Student: How does the starting nanobody sit on its target, the PX domain of human Rho GTPase-activating protein 33?

Target: FGHIQLLLSPDREGPSLSGENELVFGVQVTCQGRSWPVLRSYDDFRSLDAHLHRCIFDRRFSCLPELPPPPEGARAAQMLVPLLLQYLETLSGLVDSNLNCGPVLTWMEL

Starting nanobody: EVQLVESGGGLVQPGGSLTLSCAASGFNFRTLQEAWYRQAPGKKRELVAGINLFGTIQYMDSVKGRFTISRDNAKNSVYLQMNSLRAEDTAVYYCARLLLNLDTDEVKWHWGQGTLVTVSS

Predicted starting complex, target first:
């Protein structure tokens, strides 16, 4: 089980799978020499964050930044991008062979 | 409007080397993430190498040890040094950059036009 790295992906910043114009971000997952994009809404990030801190990590030890409720307005996505980059960078440092949790693996499509 | 200019592609023999470059110009911007992608005929576009604003670097497994991504912030450029080239590296290579426009606060991906790399004896 190799290290998992997470970057933002240029694949689709359009509507979510629900067909609405939600805050959707491409995430490039790299694991064991394979790399693939997934599409995840901001709500998907917040759900992952809640699961991680409910079941796996104390917030003080994860160092993951808190994910506030989405901002309103046309600039919501651009306001969130720096936060999500920090989140993914920190999460990449936490997700390795010792973090083998089904919901996290499903979120990354592993 | 941002312009991404890729260069350095061409025809090379197996075992050869090429350096791809991607220079960005245009509006006042900050680079949040940079990547090289490639697409071979009949195949999906795939990540080759990426680097984020924190300096974290990823490579696809088949290019590790042969390719090196680097950037020069003073020149607004990102590079892909390709060594020990193989026939399977033949593809159109694209520069992709996630940019924050400092004048408008827009954040979006910008793509170059692509540069063809052909590895053939």

Tutor: Its CDR loops and framework cover the target's Q5 to D11 stretch and neighbouring strand, while the loops also meet the helical surface from Q78 to E89. Numbering is sequential along each chain, not by an antibody scheme. The structures and binding changes come from a computational model assessing predicted interfaces, not from measurements.

Student: What does the binder mutation D105W do?

Tutor: D105 in CDR3 forms a salt bridge with target R75. The variant ranks worse than the start. Tryptophan only grazes target R75 and Q78, probably too little to repay the lost charge pairing.

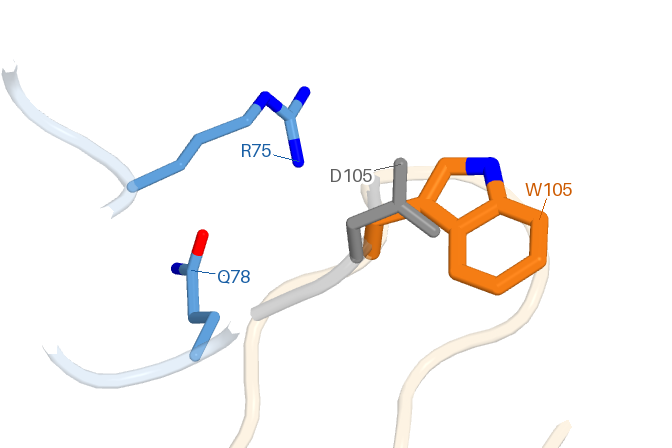
D105W beside target R75 and Q78, with the old side chain gray, the new one orange and target residues blue. Only one of the repeated predictions is pictured each time, with dashes for its possible hydrogen bonds; the text follows the consensus of the predictions, so the two can differ.

Student: What about W109N, also in CDR3?

Tutor: W109 lies against target L8, S9 and P10. Predicted binding is greatly reduced. The variant cannot be placed reliably on the target, so blaming the loss of the broad ring is only an inference.

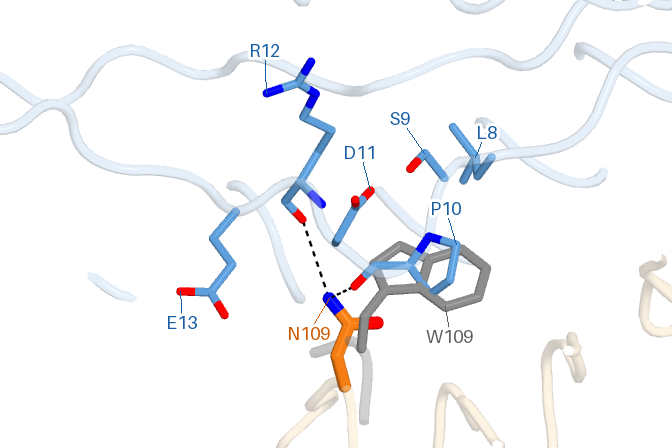
W109N with the target stretch from L8 to E13.

Student: And N52A in CDR2?

Tutor: N52 touches target L7 and hydrogen-bonds to E89. The mutation is predicted to boost binding, making this the current lead. Alanine rests against target E89, which gains hydrogen bonds from the backbone of binder L53 and F54. A smaller side chain may let the loop settle around the carboxylate, outweighing polar contacts lost at binder Q58 and D105.

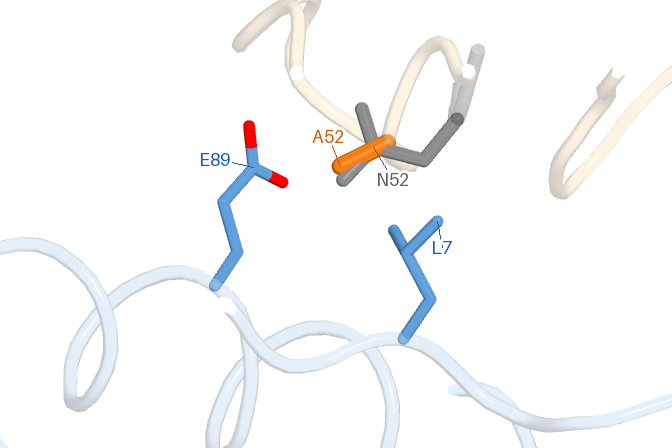
N52A near target L7 and E89.

Student: With N52A kept, how does T56K fare?

Tutor: T56 sits against target E89, hydrogen-bonding through both backbone and side chain. Predicted binding is essentially unchanged, so threonine stays. Lysine gives up the side-chain bond but makes one to the backbone of target S92, plausibly an even trade.

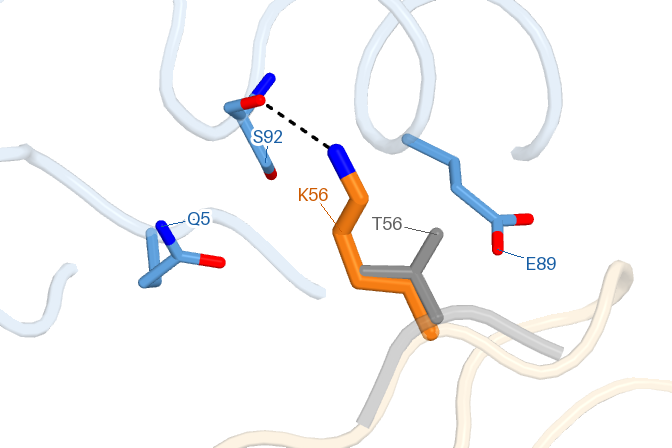
T56K with target Q5, E89 and S92.

Student: What happens with W109L?

Tutor: In the current lead, W109 still spans target L8 to P10. This variant ranks far worse. Leucine reaches only P10, suggesting that hydrophobicity without the ring's breadth is insufficient.

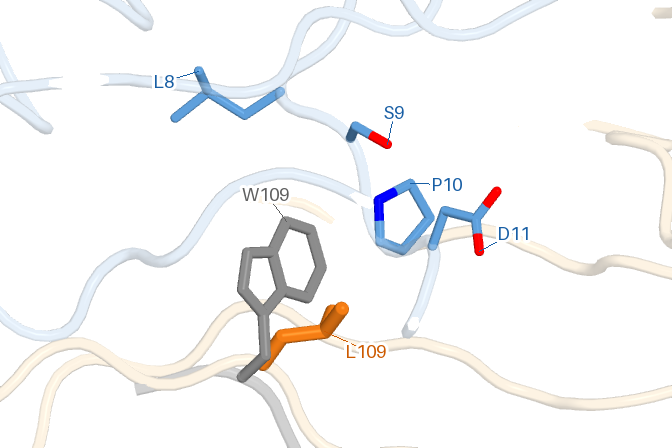
W109L alongside target L8 to D11.

Student: How about V107H in CDR3?

Tutor: V107 contacts target V81. The mutation is predicted to be harmless but no advance, and is not kept. Histidine adds contact with target Q78, while the backbone of binder D105 switches its hydrogen bond from target R75 to Q78. The rearrangement seems to bring little net benefit.

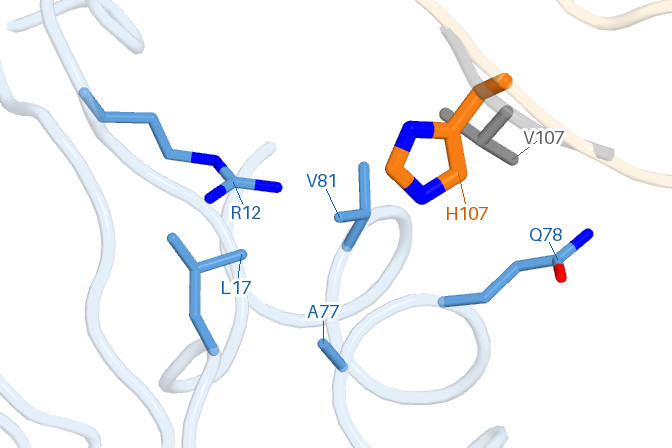
V107H among target residues including A77, Q78 and V81.

Student: And F54Y in CDR2?

Tutor: F54 leans on target Q86 and E89, with a backbone hydrogen bond to the latter. The variant ranks level with the current lead, which stays. Tyrosine preserves those contacts, and its hydroxyl apparently adds little.

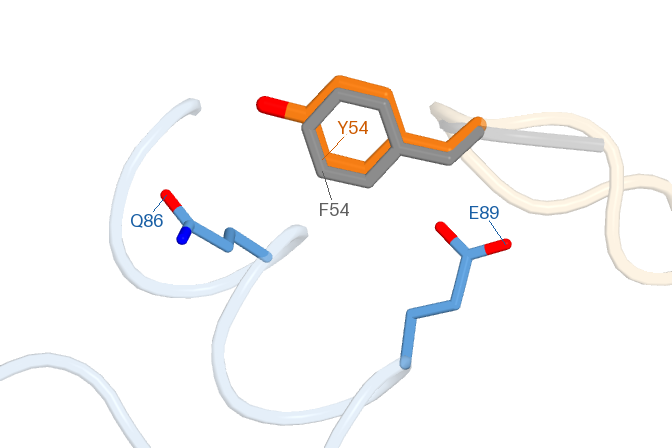
F54Y next to target Q86 and E89.

Student: What does Q33T do in CDR1?

Tutor: Binder Q33 touches target L7, L8 and L85 and hydrogen-bonds to the L8 backbone. The mutation is predicted to diminish binding. Threonine retains only L85, probably being too short to bridge helix and strand.

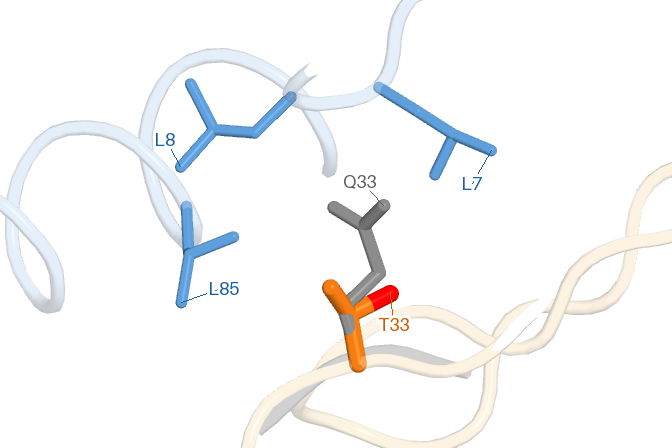
Q33T with target L7, L8 and L85.

Student: What about Q58W in CDR2?

Tutor: Q58 rests on target Q5 and L7. Predicted binding is about the same, and the current lead stands. Tryptophan contacts target Q5, T30 and S35 but leaves L7, apparently swapping one patch for another.

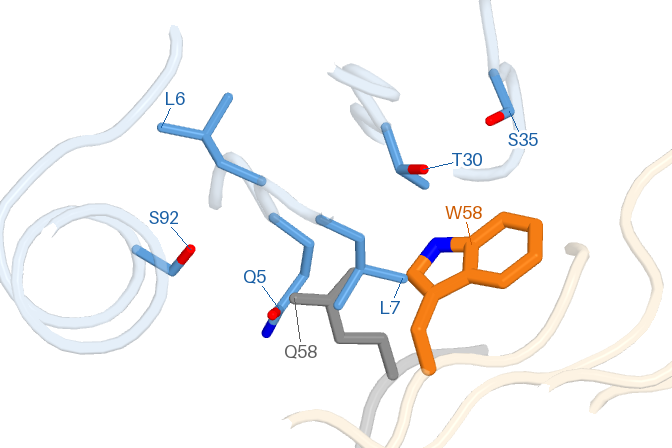
Q58W near target Q5, L7, T30 and S35.

Student: And T104W in CDR3?

Tutor: T104 just brushes target R75. The variant ranks about equally and is set aside. Its hydrogen bond to R75 comes from the backbone, so the large ring probably finds little to do.

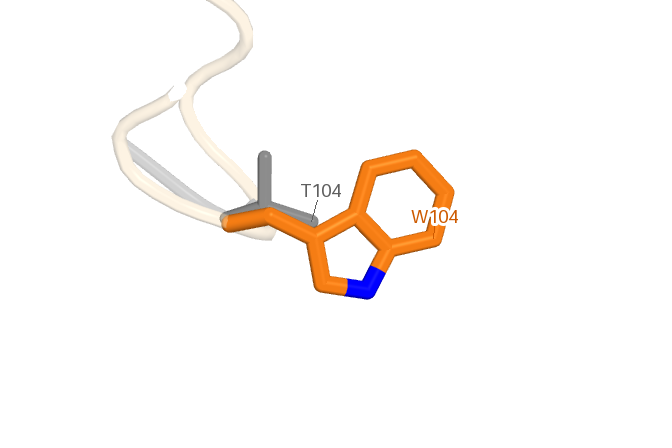
T104W, with no target residue near enough to show.

Student: How does Q58Y compare?

Tutor: The glutamine again starts against target Q5 and L7. This variant is superior by the score and becomes the current lead. Tyrosine keeps both contacts, and also touches and hydrogen-bonds to target S92. Unlike tryptophan, it extends the patch without surrendering L7, which may explain the difference.

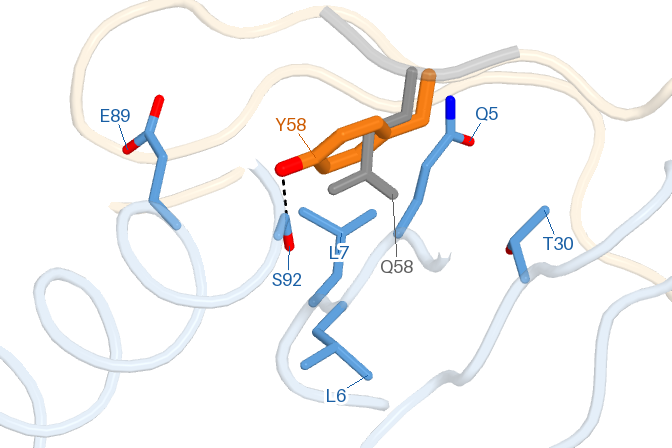
Q58Y with target Q5, L7 and S92.

Student: On top of N52A+Q58Y, what does F54S do?

Tutor: The F54 ring covers target Q86 and E89. Predicted binding is reduced. Serine hydrogen-bonds to E89 but loses the packing, and binder L32 and Q33 lose contact with target L85. Since tyrosine is tolerated, an aromatic ring seems to matter here.

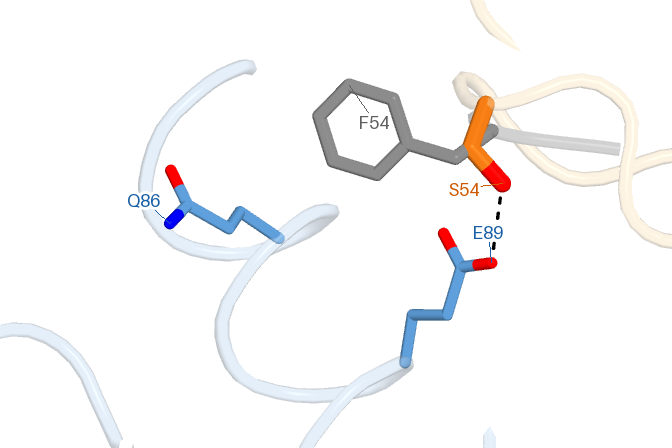
F54S beside target Q86 and E89.

Student: What about E106D in CDR3?

Tutor: E106 makes only glancing contact with target Q78. The ranking hardly moves, so glutamate remains. Aspartate forms a salt bridge with target R75, perhaps offset by binder Y37 losing its hydrogen bond to target Q28.

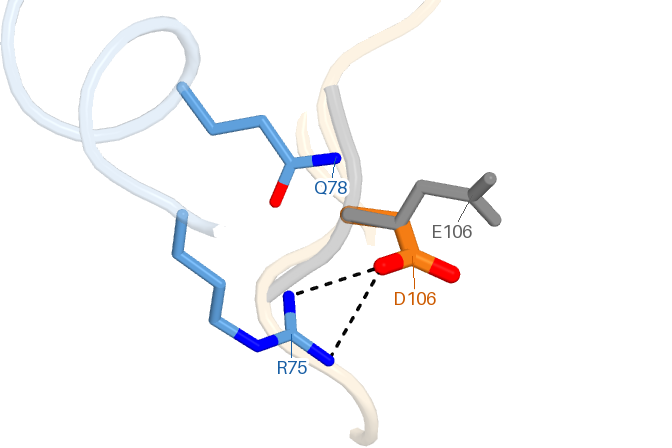
E106D near target R75 and Q78.

Student: And W109L in this background?

Tutor: W109 now touches target E13 as well as L8, S9 and P10. The mutation is predicted to be very harmful. Leucine again holds only P10, and the improvement in CDR2 apparently cannot compensate.

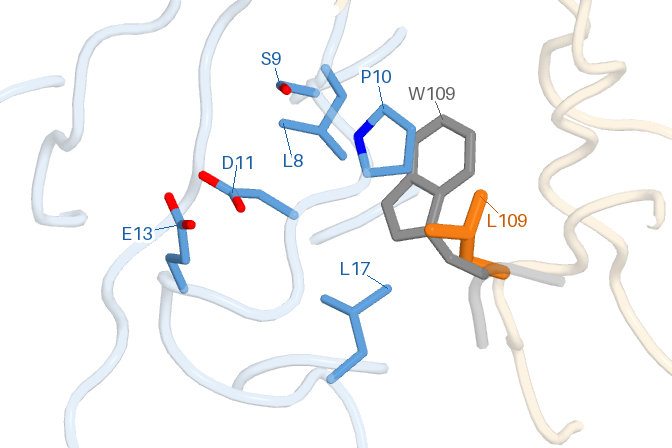
W109L with target L8, S9, P10 and E13.

Student: How does V107R fare?

Tutor: Here V107 lies against target Q78 and V81. Predicted binding is slightly improved, so the mutation joins the current lead. Arginine contacts target V81 and P82 and hydrogen-bonds with Q78 through both its backbone and its side chain. Its reach probably helps, while the nearby positive charge of target R75 and hydrogen bonds lost elsewhere may limit the gain.

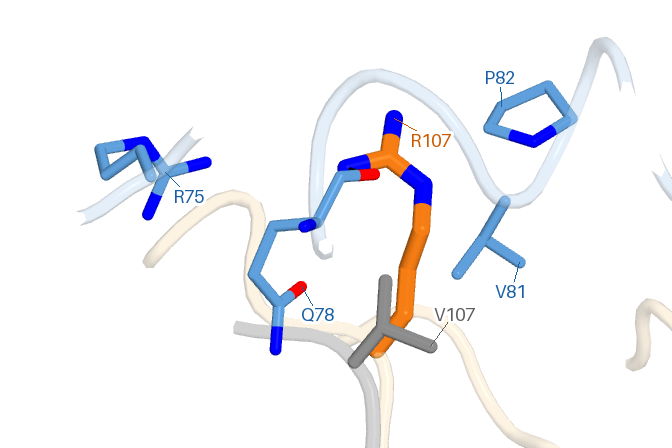
V107R among target R75, Q78, V81 and P82.

Student: From N52A+Q58Y+V107R, what does R107Y do?

Tutor: R107 engages target Q78, V81 and P82, close to R75. The variant is comparable by the score, and arginine stays. Tyrosine covers the same helical patch without the like charge, but loses the side-chain hydrogen bond, while binder D105 loses its salt bridge to target R75. These effects may cancel.

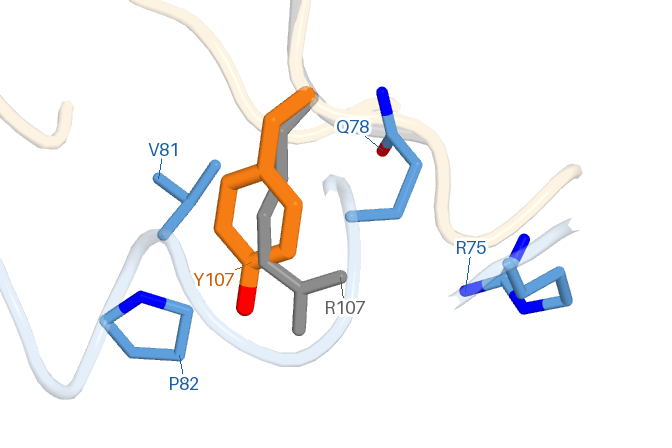
R107Y with target R75, Q78, V81 and P82.

Student: What about the reversion Y58Q?

Tutor: Y58 contacts target Q5, L7 and S92, hydrogen-bonding to S92. Reverting ranks worse. Glutamine keeps Q5 and L7 but not S92, supporting the idea that this contact contributes to tyrosine's advantage.

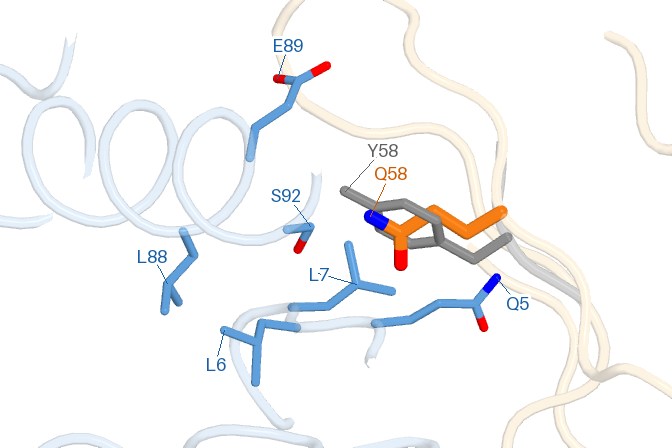
Y58Q near target Q5, L7 and S92.

Student: And T56H?

Tutor: T56 still holds target E89 through packing and hydrogen bonds. The variant is inferior by the score. Histidine keeps the same kinds of contact, so these do not explain the drop. The cost may lie elsewhere, as binder R45 loses its salt bridge to target D11 and binder Y58 its hydrogen bond to target S92.

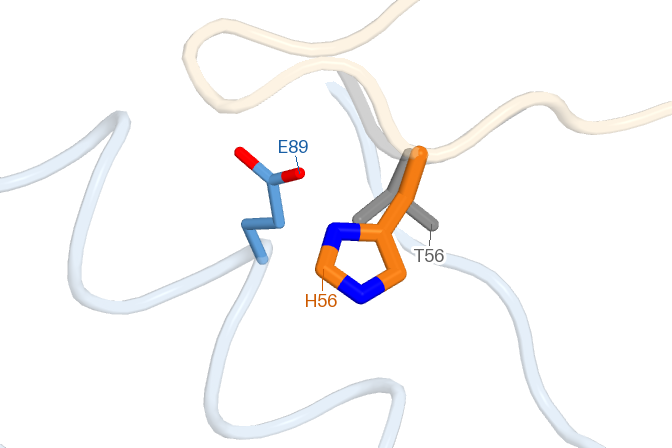
T56H beside target E89.

Student: Which design is best overall?

Tutor: N52A+Q58Y+V107R, which ranks far better than the start and has a confidently predicted interface.

Final nanobody: EVQLVESGGGLVQPGGSLTLSCAASGFNFRTLQEAWYRQAPGKKRELVAGIALFGTIYYMDSVKGRFTISRDNAKNSVYLQMNSLRAEDTAVYYCARLLLNLDTDERKWHWGQGTLVTVSS

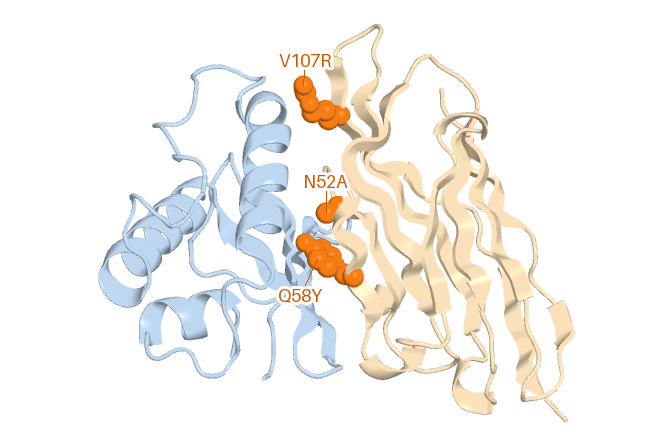
The whole final complex, with the target pale blue, the binder pale orange and the side chains of N52A+Q58Y+V107R as orange spheres.

Student: So what does this target want from a binder?

Tutor: Along the target's L7 to P10 stretch, the predictions favor a broad tryptophan at binder position 109 and a glutamine at 33 long enough to reach the strand's backbone. Around target E89, they favor a CDR2 loop offering backbone hydrogen bonds, with a small alanine at 52, an aromatic ring at 54 and threonine at 56, where lysine is tolerated. Tyrosine at binder 58 links target Q5 and L7 with S92. At binder 107, arginine reaching along the helix has a slight edge over valine, and tyrosine does about as well as arginine.

Above all, the predictions argue against shrinking binder W109. They also disfavor shortening binder Q33, removing the ring at 54, placing histidine at 56 and exchanging D105 for tryptophan. Added bulk at 104 or a new salt bridge from 106 brings no predicted gain.